# Shaping a minibinder against a YcfA family protein

The target is a YcfA family protein from Enterobacterales.

Target sequence: MIFYKLIPLKYREVVRALANLGFEMKPKKGTSHEQWIKKEDGHKWVVTVDKSHAPFSRDLIKSMAKQAGMSAKRFHSLCKGTISCDEVLADGLSRD

Starting minibinder: NPLSFETEEELQKYVQKEYRKMQKKITDILEKLIAEGKIKTTAEYIKGLDELYKIYLPAFMKIVIKAIKAYEKEQKKLANQ

In silico complex, binder last:
């Protein structure tokens, strides 16, 4: 079922999830874009969050999830709080 | 001038518009605090976001309740025509 298509993600939900995953916010001057950056295990993830497009729908959820190294389904569930960061990290980012 | 909605779609668009105004007000305040050096870390940003959400959400909910009541009043009036 395409649950992330039916329930958009709010800005607050996305940035709280990114912070809980260990991302750090780097705002870009003069734009609504923010870069959320995490370095872990020799890899760097960069998630671009454009708060002017919130609430975020399907395509933006898929893009941010890919940038965060996880499936759209898991990213959406994490942002909505139906799974924990511990569950995501335990399952691994490539486990789908 | 009076708040009125003939359809659920009109009500939903109004509520979405008001929510986006609240979100923009909150993030504008946070950006100003960052520029002033009052927020320096991601943790401080998230804490500020949560605190401002708590401050503005009650006023937003009053707007939503008022809008729903206006919609229900218009639906009752249309049903009596």
């Amino acid at each position: 079922m395409i649950f992330y298509k039916l329930i958009p993600l709010k800005y607050r939900e996305v940035v709280r999830a990114l912070a809980n995953l260990g991302f750090e916010m780097k705002p870009k001057k003069g734009t609504s874009h923010e870069q959320w950056i995490k370095k872990e295990d020799g890899h760097k993830w960069v998630v671009t969050v454009d708060k002017s497009h919130a609430p975020f729908s399907r395509d933006l959820i898929k893009s941010m999830a890919k940038q965060a190294g996880m499936s759209a389904k898991r990213f959406h569930s994490l942002c909505k709080g139906t799974i924990s960061c511990d569950e995501v990290l335990a399952d691994g980012l490539s486990r789908d | 001038n009076p708040l009125s909605f003939e359809t659920e779609e009109e009500l939903q668009k109004y509520v979405q518009k008001e929510y986006r105004k609240m979100q923009k007000k909150i993030t504008d305040i946070l950006e100003k605090l960052i520029a002033e050096g009052k927020i320096k870390t991601t943790a401080e940003y998230i804490k500020g976001l949560d605190e401002l959400y708590k401050i503005y959400l009650p006023a937003f909910m009053k707007i939503v309740i008022k809008a729903i009541k206006a919609y229900e009043k218009e639906q009752k009036k249309l049903a009596n025509q």

All structures and binding outcomes here are computed predictions, which only experiments could confirm.

## The binder's second helix

Round 1 takes the starting design as its template and changes Leu49 to Val and Tyr53 to Phe, both in the binder's second helix. Leu49 rests against the target's Tyr11 and Arg12, and Tyr53 also lies against Arg12. The modelled interface deteriorates, and the variant cannot be placed reliably on the target. Valine's shorter reach or the missing tyrosine hydroxyl could be responsible. The template stays, as it does whenever a variant falls short.

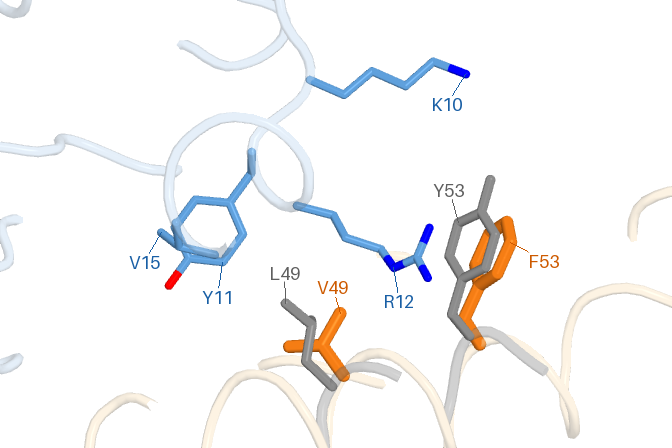
Leu49 to Val and Tyr53 to Phe, overlaid on the template's pose near target Tyr11 and Arg12, with old side chains gray, new ones orange and target residues blue. The close-ups each come from a single predicted structure, whose polar contacts are dashed; a bond that most other predictions lack is treated as absent in the text.

Round 2 changes Tyr45 to Phe and Asp50 to Ser on the same helix. Tyr45 hydrogen-bonds to target Tyr11 and Glu34 and nestles among Tyr11, Met25 and Trp36, while Asp50 forms salt bridges with target Arg12 and Arg16. Here too the modelled interface deteriorates, leaving no trustworthy arrangement to inspect. Phenylalanine lacks the hydroxyl and serine lacks the charge, so lost polar contacts are a likely cause.

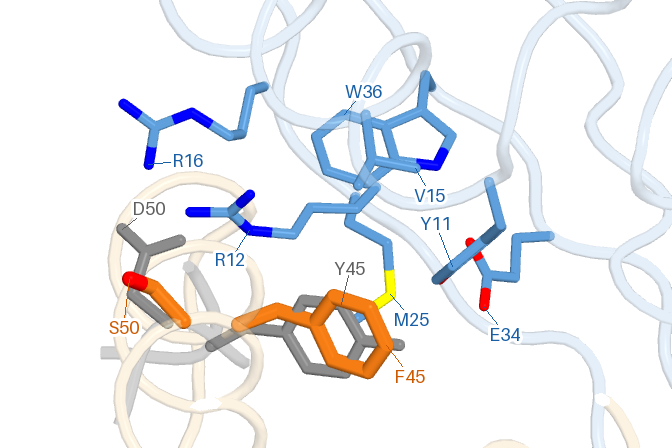
Tyr45 to Phe and Asp50 to Ser, overlaid on the template's pose beside target Tyr11, Arg12, Arg16 and Glu34.

Round 3 makes a single substitution, Ile46 to Leu, where the binder meets Val15, Arg16 and Ala19 on a target helix. The modelled interface deteriorates, and the binder's position becomes uncertain. Both side chains are hydrophobic and equal in size, but isoleucine branches nearer the backbone, which suggests that this patch is sensitive to shape.

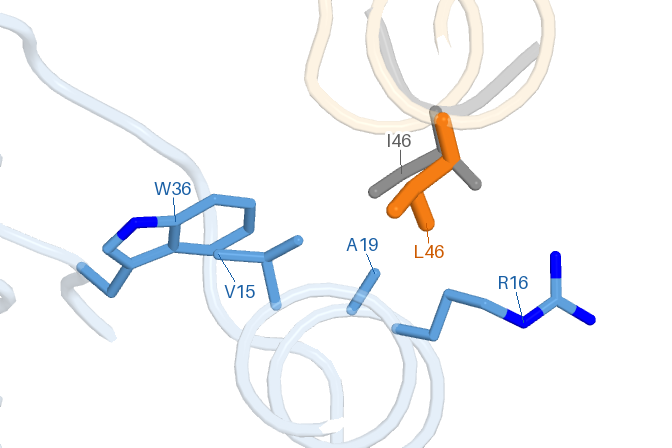
Ile46 to Leu, overlaid on the template's pose against target Val15, Arg16 and Ala19.

## Contacts along both binder helices

Round 4 moves to the first helix with Arg20 to His and Gln23 to Asn. Arg20 only grazes target Ala54 and Pro55, while Gln23 leans on target Tyr11 and hydrogen-bonds to the backbone of Lys51. The modelled interface improves greatly, and this variant becomes the template.

His20 now sits against target Ser52 and hydrogen-bonds to the backbone of Ala54, and Asn23 keeps the Tyr11 contact. Farther along the helix, binder Leu11, Gln12 and Val15 gain contact with target Leu6. The shorter side chains may let the helix settle closer, though neither substitution can be credited alone.

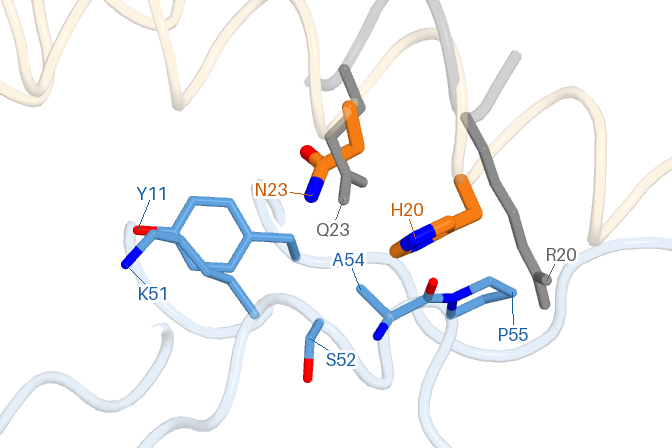
Arg20 to His and Gln23 to Asn, with target Tyr11, Lys51, Ser52, Ala54 and Pro55.

Round 5 pairs Ile34 to Val with Ile46 to Arg. Ile34, in the first helix, touches target Pro27, and Ile46 covers target Val15, Arg16 and Ala19. The result is a sharp deterioration of the modelled interface, with no dependable placement. Arginine would bring a long, positive side chain to a largely nonpolar patch beside target Arg16, making it the likelier culprit, but the valine may contribute.

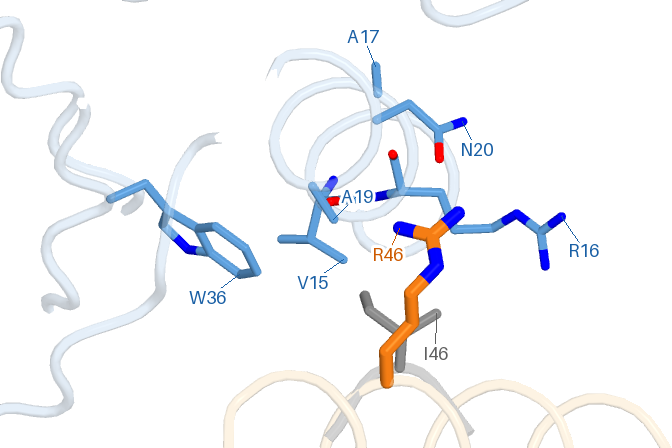
Ile46 to Arg, overlaid on the template's pose near target Val15, Arg16 and Ala19.

Round 6 changes Tyr19 to His in the first helix. The tyrosine lies among target Ile7, Lys10, Ala54 and Pro55 and hydrogen-bonds to the backbone of Tyr11. The modelled interface deteriorates severely, and no convincing complex emerges. Histidine's smaller, more polar ring probably cannot both fill the space between these loops and reach the backbone.

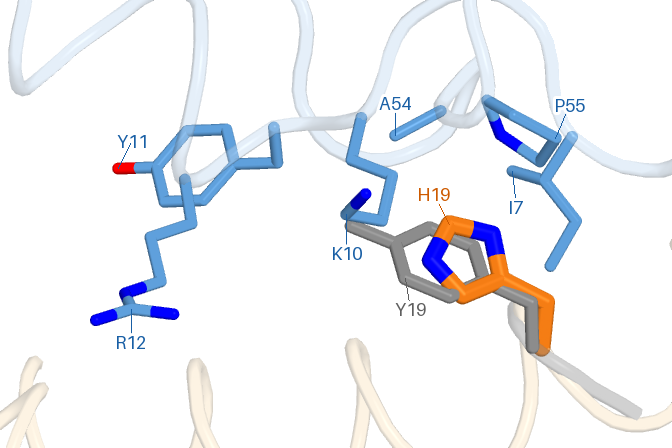
Tyr19 to His, overlaid on the template's pose among target Ile7, Lys10, Tyr11, Ala54 and Pro55.

In round 7, Gln12 to Met accompanies Ile46 to Tyr. Gln12, in the first helix, touches target Leu6 and hydrogen-bonds to the backbone of Lys5, while Ile46 occupies the patch around target Val15. Again the modelled interface deteriorates greatly, leaving the contacts unresolved. Methionine gives up the hydrogen-bonding amide, and tyrosine may be too bulky at position 46. Either could account for the loss.

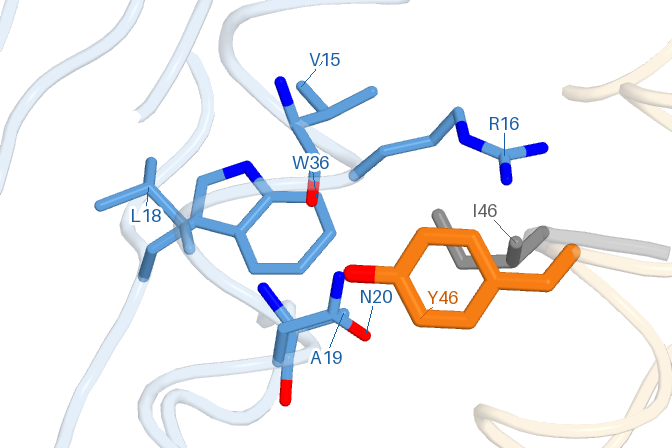
Ile46 to Tyr, overlaid on the template's pose beside target Val15, Arg16 and Ala19.

Round 8 changes Thr42 to Arg and Tyr53 to Glu in the second helix. Thr42 fits against target Glu24 and Trp36, hydrogen-bonding to Glu24 and the backbone of Met25, and Tyr53 flanks target Arg12. The modelled interface deteriorates steeply, and the binder finds no clear position. Each new charge is opposite to that of a nearby target residue, so the result suggests that charge pairing cannot replace the fit of a compact threonine, a flat ring, or both.

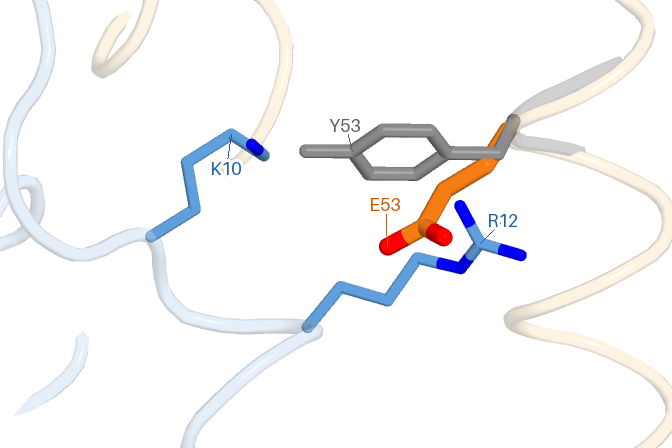
Tyr53 to Glu, overlaid on the template's pose near target Lys10 and Arg12.

Round 9 combines Tyr19 to Phe with Phe60 to Trp. Tyr19 spans the target's loops and bonds to the backbone of its Tyr11, while Phe60 reaches from the second helix to target Ile7. A large deterioration of the modelled interface follows, without a reliable bound structure. Removing the hydroxyl rules out that hydrogen bond, but crowding by the larger tryptophan is also plausible.

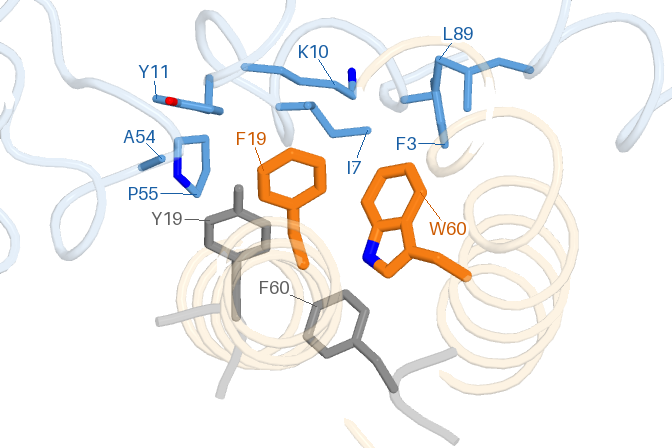
Tyr19 to Phe and Phe60 to Trp, with target Phe3, Ile7, Lys10, Tyr11 and Pro55.

## Around the target's Lys51 and Trp36

Round 10 changes Glu31 to Asp in the first helix, where glutamate lies along target Lys51 and forms a salt bridge with it. The modelled interface improves, and Asp31 joins the template. It pairs with target Lys28 as well as Lys51, although binder Met61 loses contact with target Phe3. The shorter side chain may hold its negative charge in a better spot for these lysines.

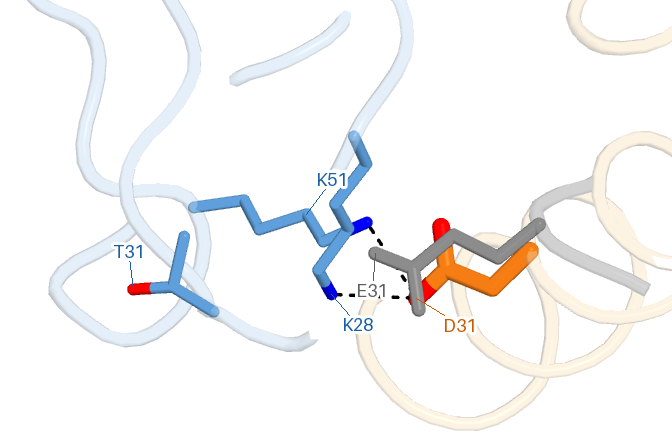
Glu31 to Asp, with target Lys28, Thr31 and Lys51.

Round 11 tries Thr42 to Ser and Met61 to Ala in the second helix. Thr42 engages target Glu24, Met25 and Trp36, and Met61 now touches target Tyr4. With this pair, the modelled interface deteriorates. Ser42 keeps the Met25 backbone bond and the Trp36 contact but loses Glu24, while Ala61 makes no lasting contact. Both substitutions trim away contact surface, and either loss may matter.

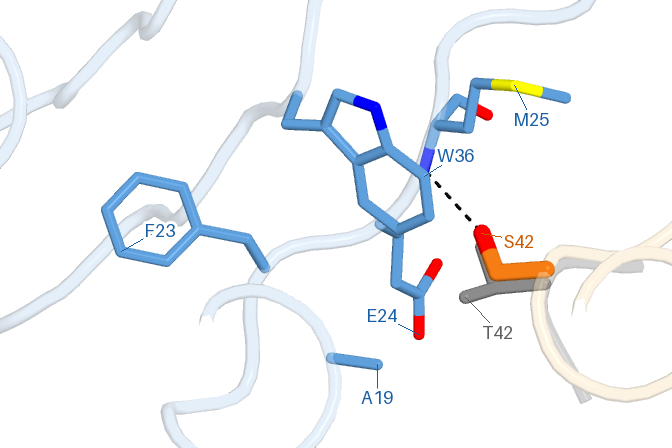
Thr42 to Ser, with target Glu24, Met25 and Trp36.

## The target's Pro55 loop and the Tyr11 helix

Round 12 changes Gln16 to Ile and His20 to Arg in the first helix. Gln16 touches target Pro8 and Pro55 and hydrogen-bonds to the backbone of Leu6. His20 meets target Ser52 and bonds to the backbone of Ala54. The modelled interface improves, and both substitutions enter the template.

Ile16 keeps the proline contacts, while Arg20 merely brushes target Ala54 and Pro55. The backbone bonds at both positions disappear, as do the contacts of binder Asn23 and Leu49 with target Tyr11. A hydrophobic side chain may suit the proline rings better, but the contacts alone do not explain the gain.

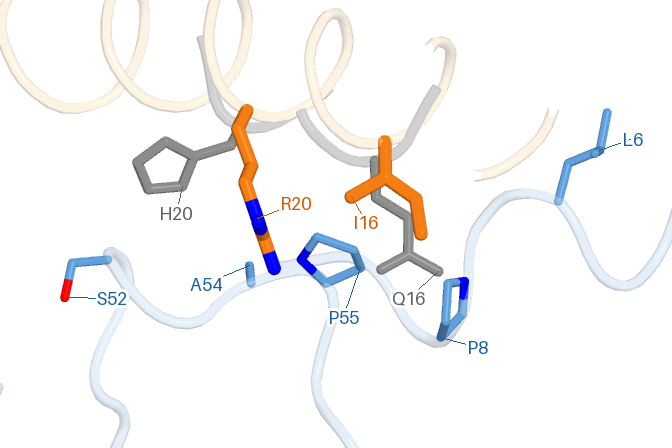
Gln16 to Ile and His20 to Arg, with target Leu6, Pro8, Ser52, Ala54 and Pro55.

Round 13 brings Glu8 to Leu and Tyr19 to Ile. Glu8, early in the first helix, touches target Ile2, and Tyr19 contacts target Ile7, Lys10, Ala54, Pro55 and the Tyr11 backbone. The modelled interface deteriorates sharply.

Leu8 has no stable partner, and Ile19 reaches only Pro55. Binder Leu11 and Gln12 also let go of target Leu6. Arg20 gains a bond to the target's Ala54 backbone and Leu49 regains target Tyr11, but these do not compensate. Isoleucine is probably too short to replace the ring, though Leu8 may share the blame.

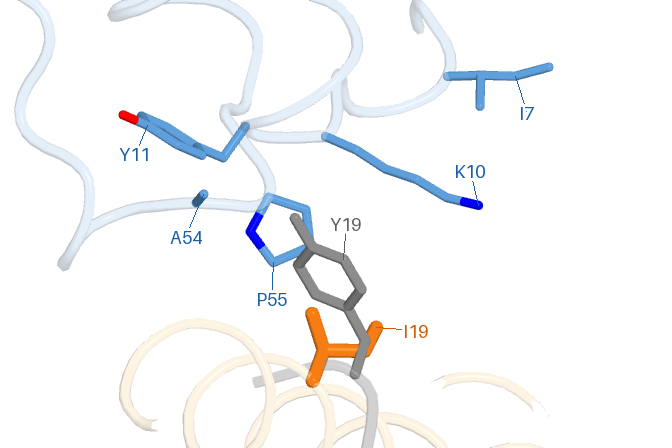
Tyr19 to Ile, with target Ile7, Lys10, Tyr11, Ala54 and Pro55.

Round 14 changes Tyr45 to Phe and Asp50 to Asn. In this template, Tyr45 hydrogen-bonds to target Tyr11 and rests against it, Met25 and Trp36, while Asp50 pairs with target Arg12 and Arg16. The modelled interface deteriorates heavily, and the binder's placement is unclear. Both replacements roughly preserve shape, which points to the hydroxyl, the negative charge, or both as important.

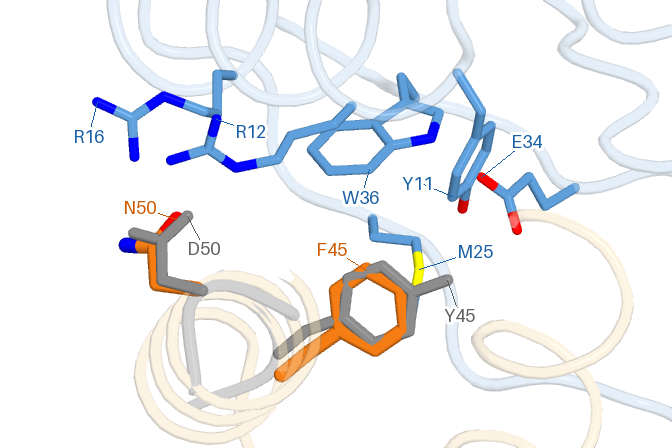
Tyr45 to Phe and Asp50 to Asn, overlaid on the template's pose near target Tyr11, Arg12, Arg16 and Trp36.

Round 15 couples Leu11 to Ala with Asn23 to Asp in the first helix. Leu11 touches target Leu6, and Asn23 now hydrogen-bonds to the backbone of target Lys51. The modelled interface deteriorates.

Asp23 only skims target Tyr11 and Ala54, and binder Glu8, Ala11, Gln12 and Val15 all meet target Phe3. Glu8 loses target Ile2, Ile16 loses target Pro8, and Tyr19 loses its backbone bond. The helix seems to shift against the target, perhaps because alanine is too small or because aspartate cannot donate a hydrogen bond as asparagine does.

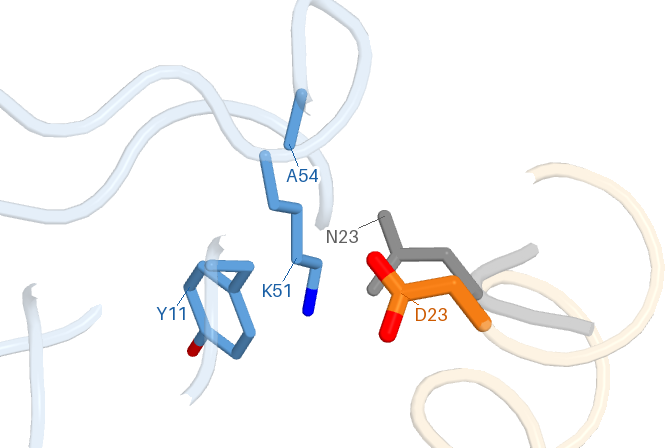
Asn23 to Asp, with target Tyr11, Lys51 and Ala54.

Round 16 changes only Tyr19 to Trp, replacing the ring that sits between the target's loops and bonds to its Tyr11 backbone. The outcome is a deterioration of the modelled interface. Trp19 retains target Lys10, Ala54 and Pro55 but loses Ile7 and the hydrogen bond. Binder Asn23 also loses its bond to target Lys51, and binder Ile68 leaves target Phe3. A large aromatic ring appears to reproduce only part of tyrosine's fit.

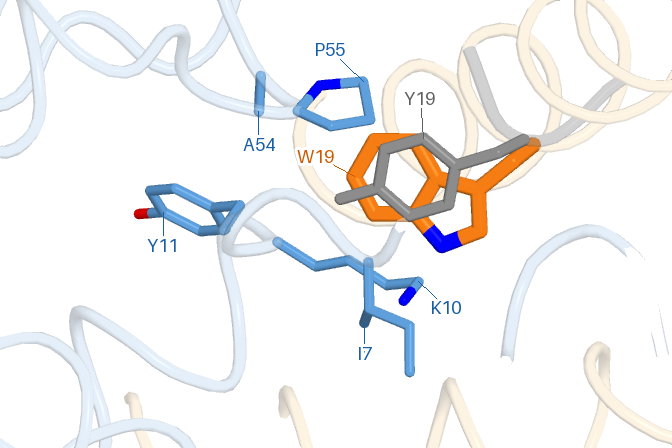
Tyr19 to Trp, with target Ile7, Lys10, Tyr11, Ala54 and Pro55.

Round 17 changes Asp50 to Val, at the site of the salt bridges to target Arg12 and Arg16. The modelled interface deteriorates drastically, with no credible bound arrangement. Valine cannot pair with either arginine. Because this substitution comes alone, it strengthens the inference that losing the charge also hurts the serine and asparagine variants.

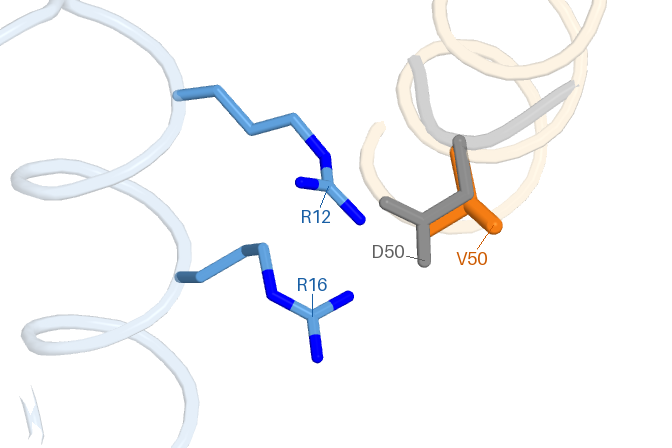
Asp50 to Val, overlaid on the template's pose beside target Arg12 and Arg16.

## The whole interface

The best design overall is the template from round 12: NPLSFETEEELQKYVIKEYRKMNKKITDILDKLIAEGKIKTTAEYIKGLDELYKIYLPAFMKIVIKAIKAYEKEQKKLANQ

It differs from the start by Gln16 to Ile, Gln23 to Asn and Glu31 to Asp, with position 20 back at arginine. Its modelled interface is greatly improved over the starting one and is predicted with confidence.

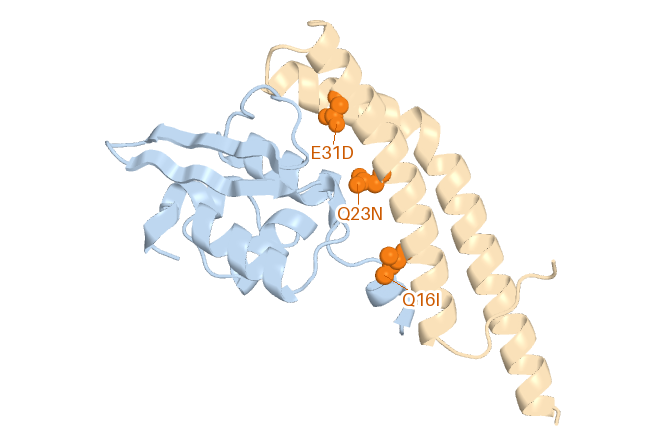
The final complex, with the target pale blue, the binder pale orange and the side chains that differ from the start as orange spheres.

On the binder's first helix, the predictions favor tyrosine at position 19, with a ring to lie between the target's loops and a hydroxyl to reach its Tyr11 backbone. Neither histidine nor tryptophan matches it. They also favor a short acid at 31, which in the final model keeps its salt bridge to target Lys51 but not Lys28. Hydrophobic Ile16 against the target's prolines and neutral Asn23 beside its Lys51 backbone are supported only by paired substitutions, as are Leu11 and Gln12 at target Leu6.

On the second helix, the clearest predicted preferences are isoleucine at 46, against target Val15 and Ala19, and a negative charge at 50, facing target Arg12 and Arg16. Paired substitutions also suggest keeping a compact threonine at 42, tyrosines at 45 and 53, and leucine at 49. The changes to avoid are replacing Tyr19, neutralizing Asp50, and altering the branching, bulk or charge at 46. At these positions, even a chemically similar residue can weaken predicted binding.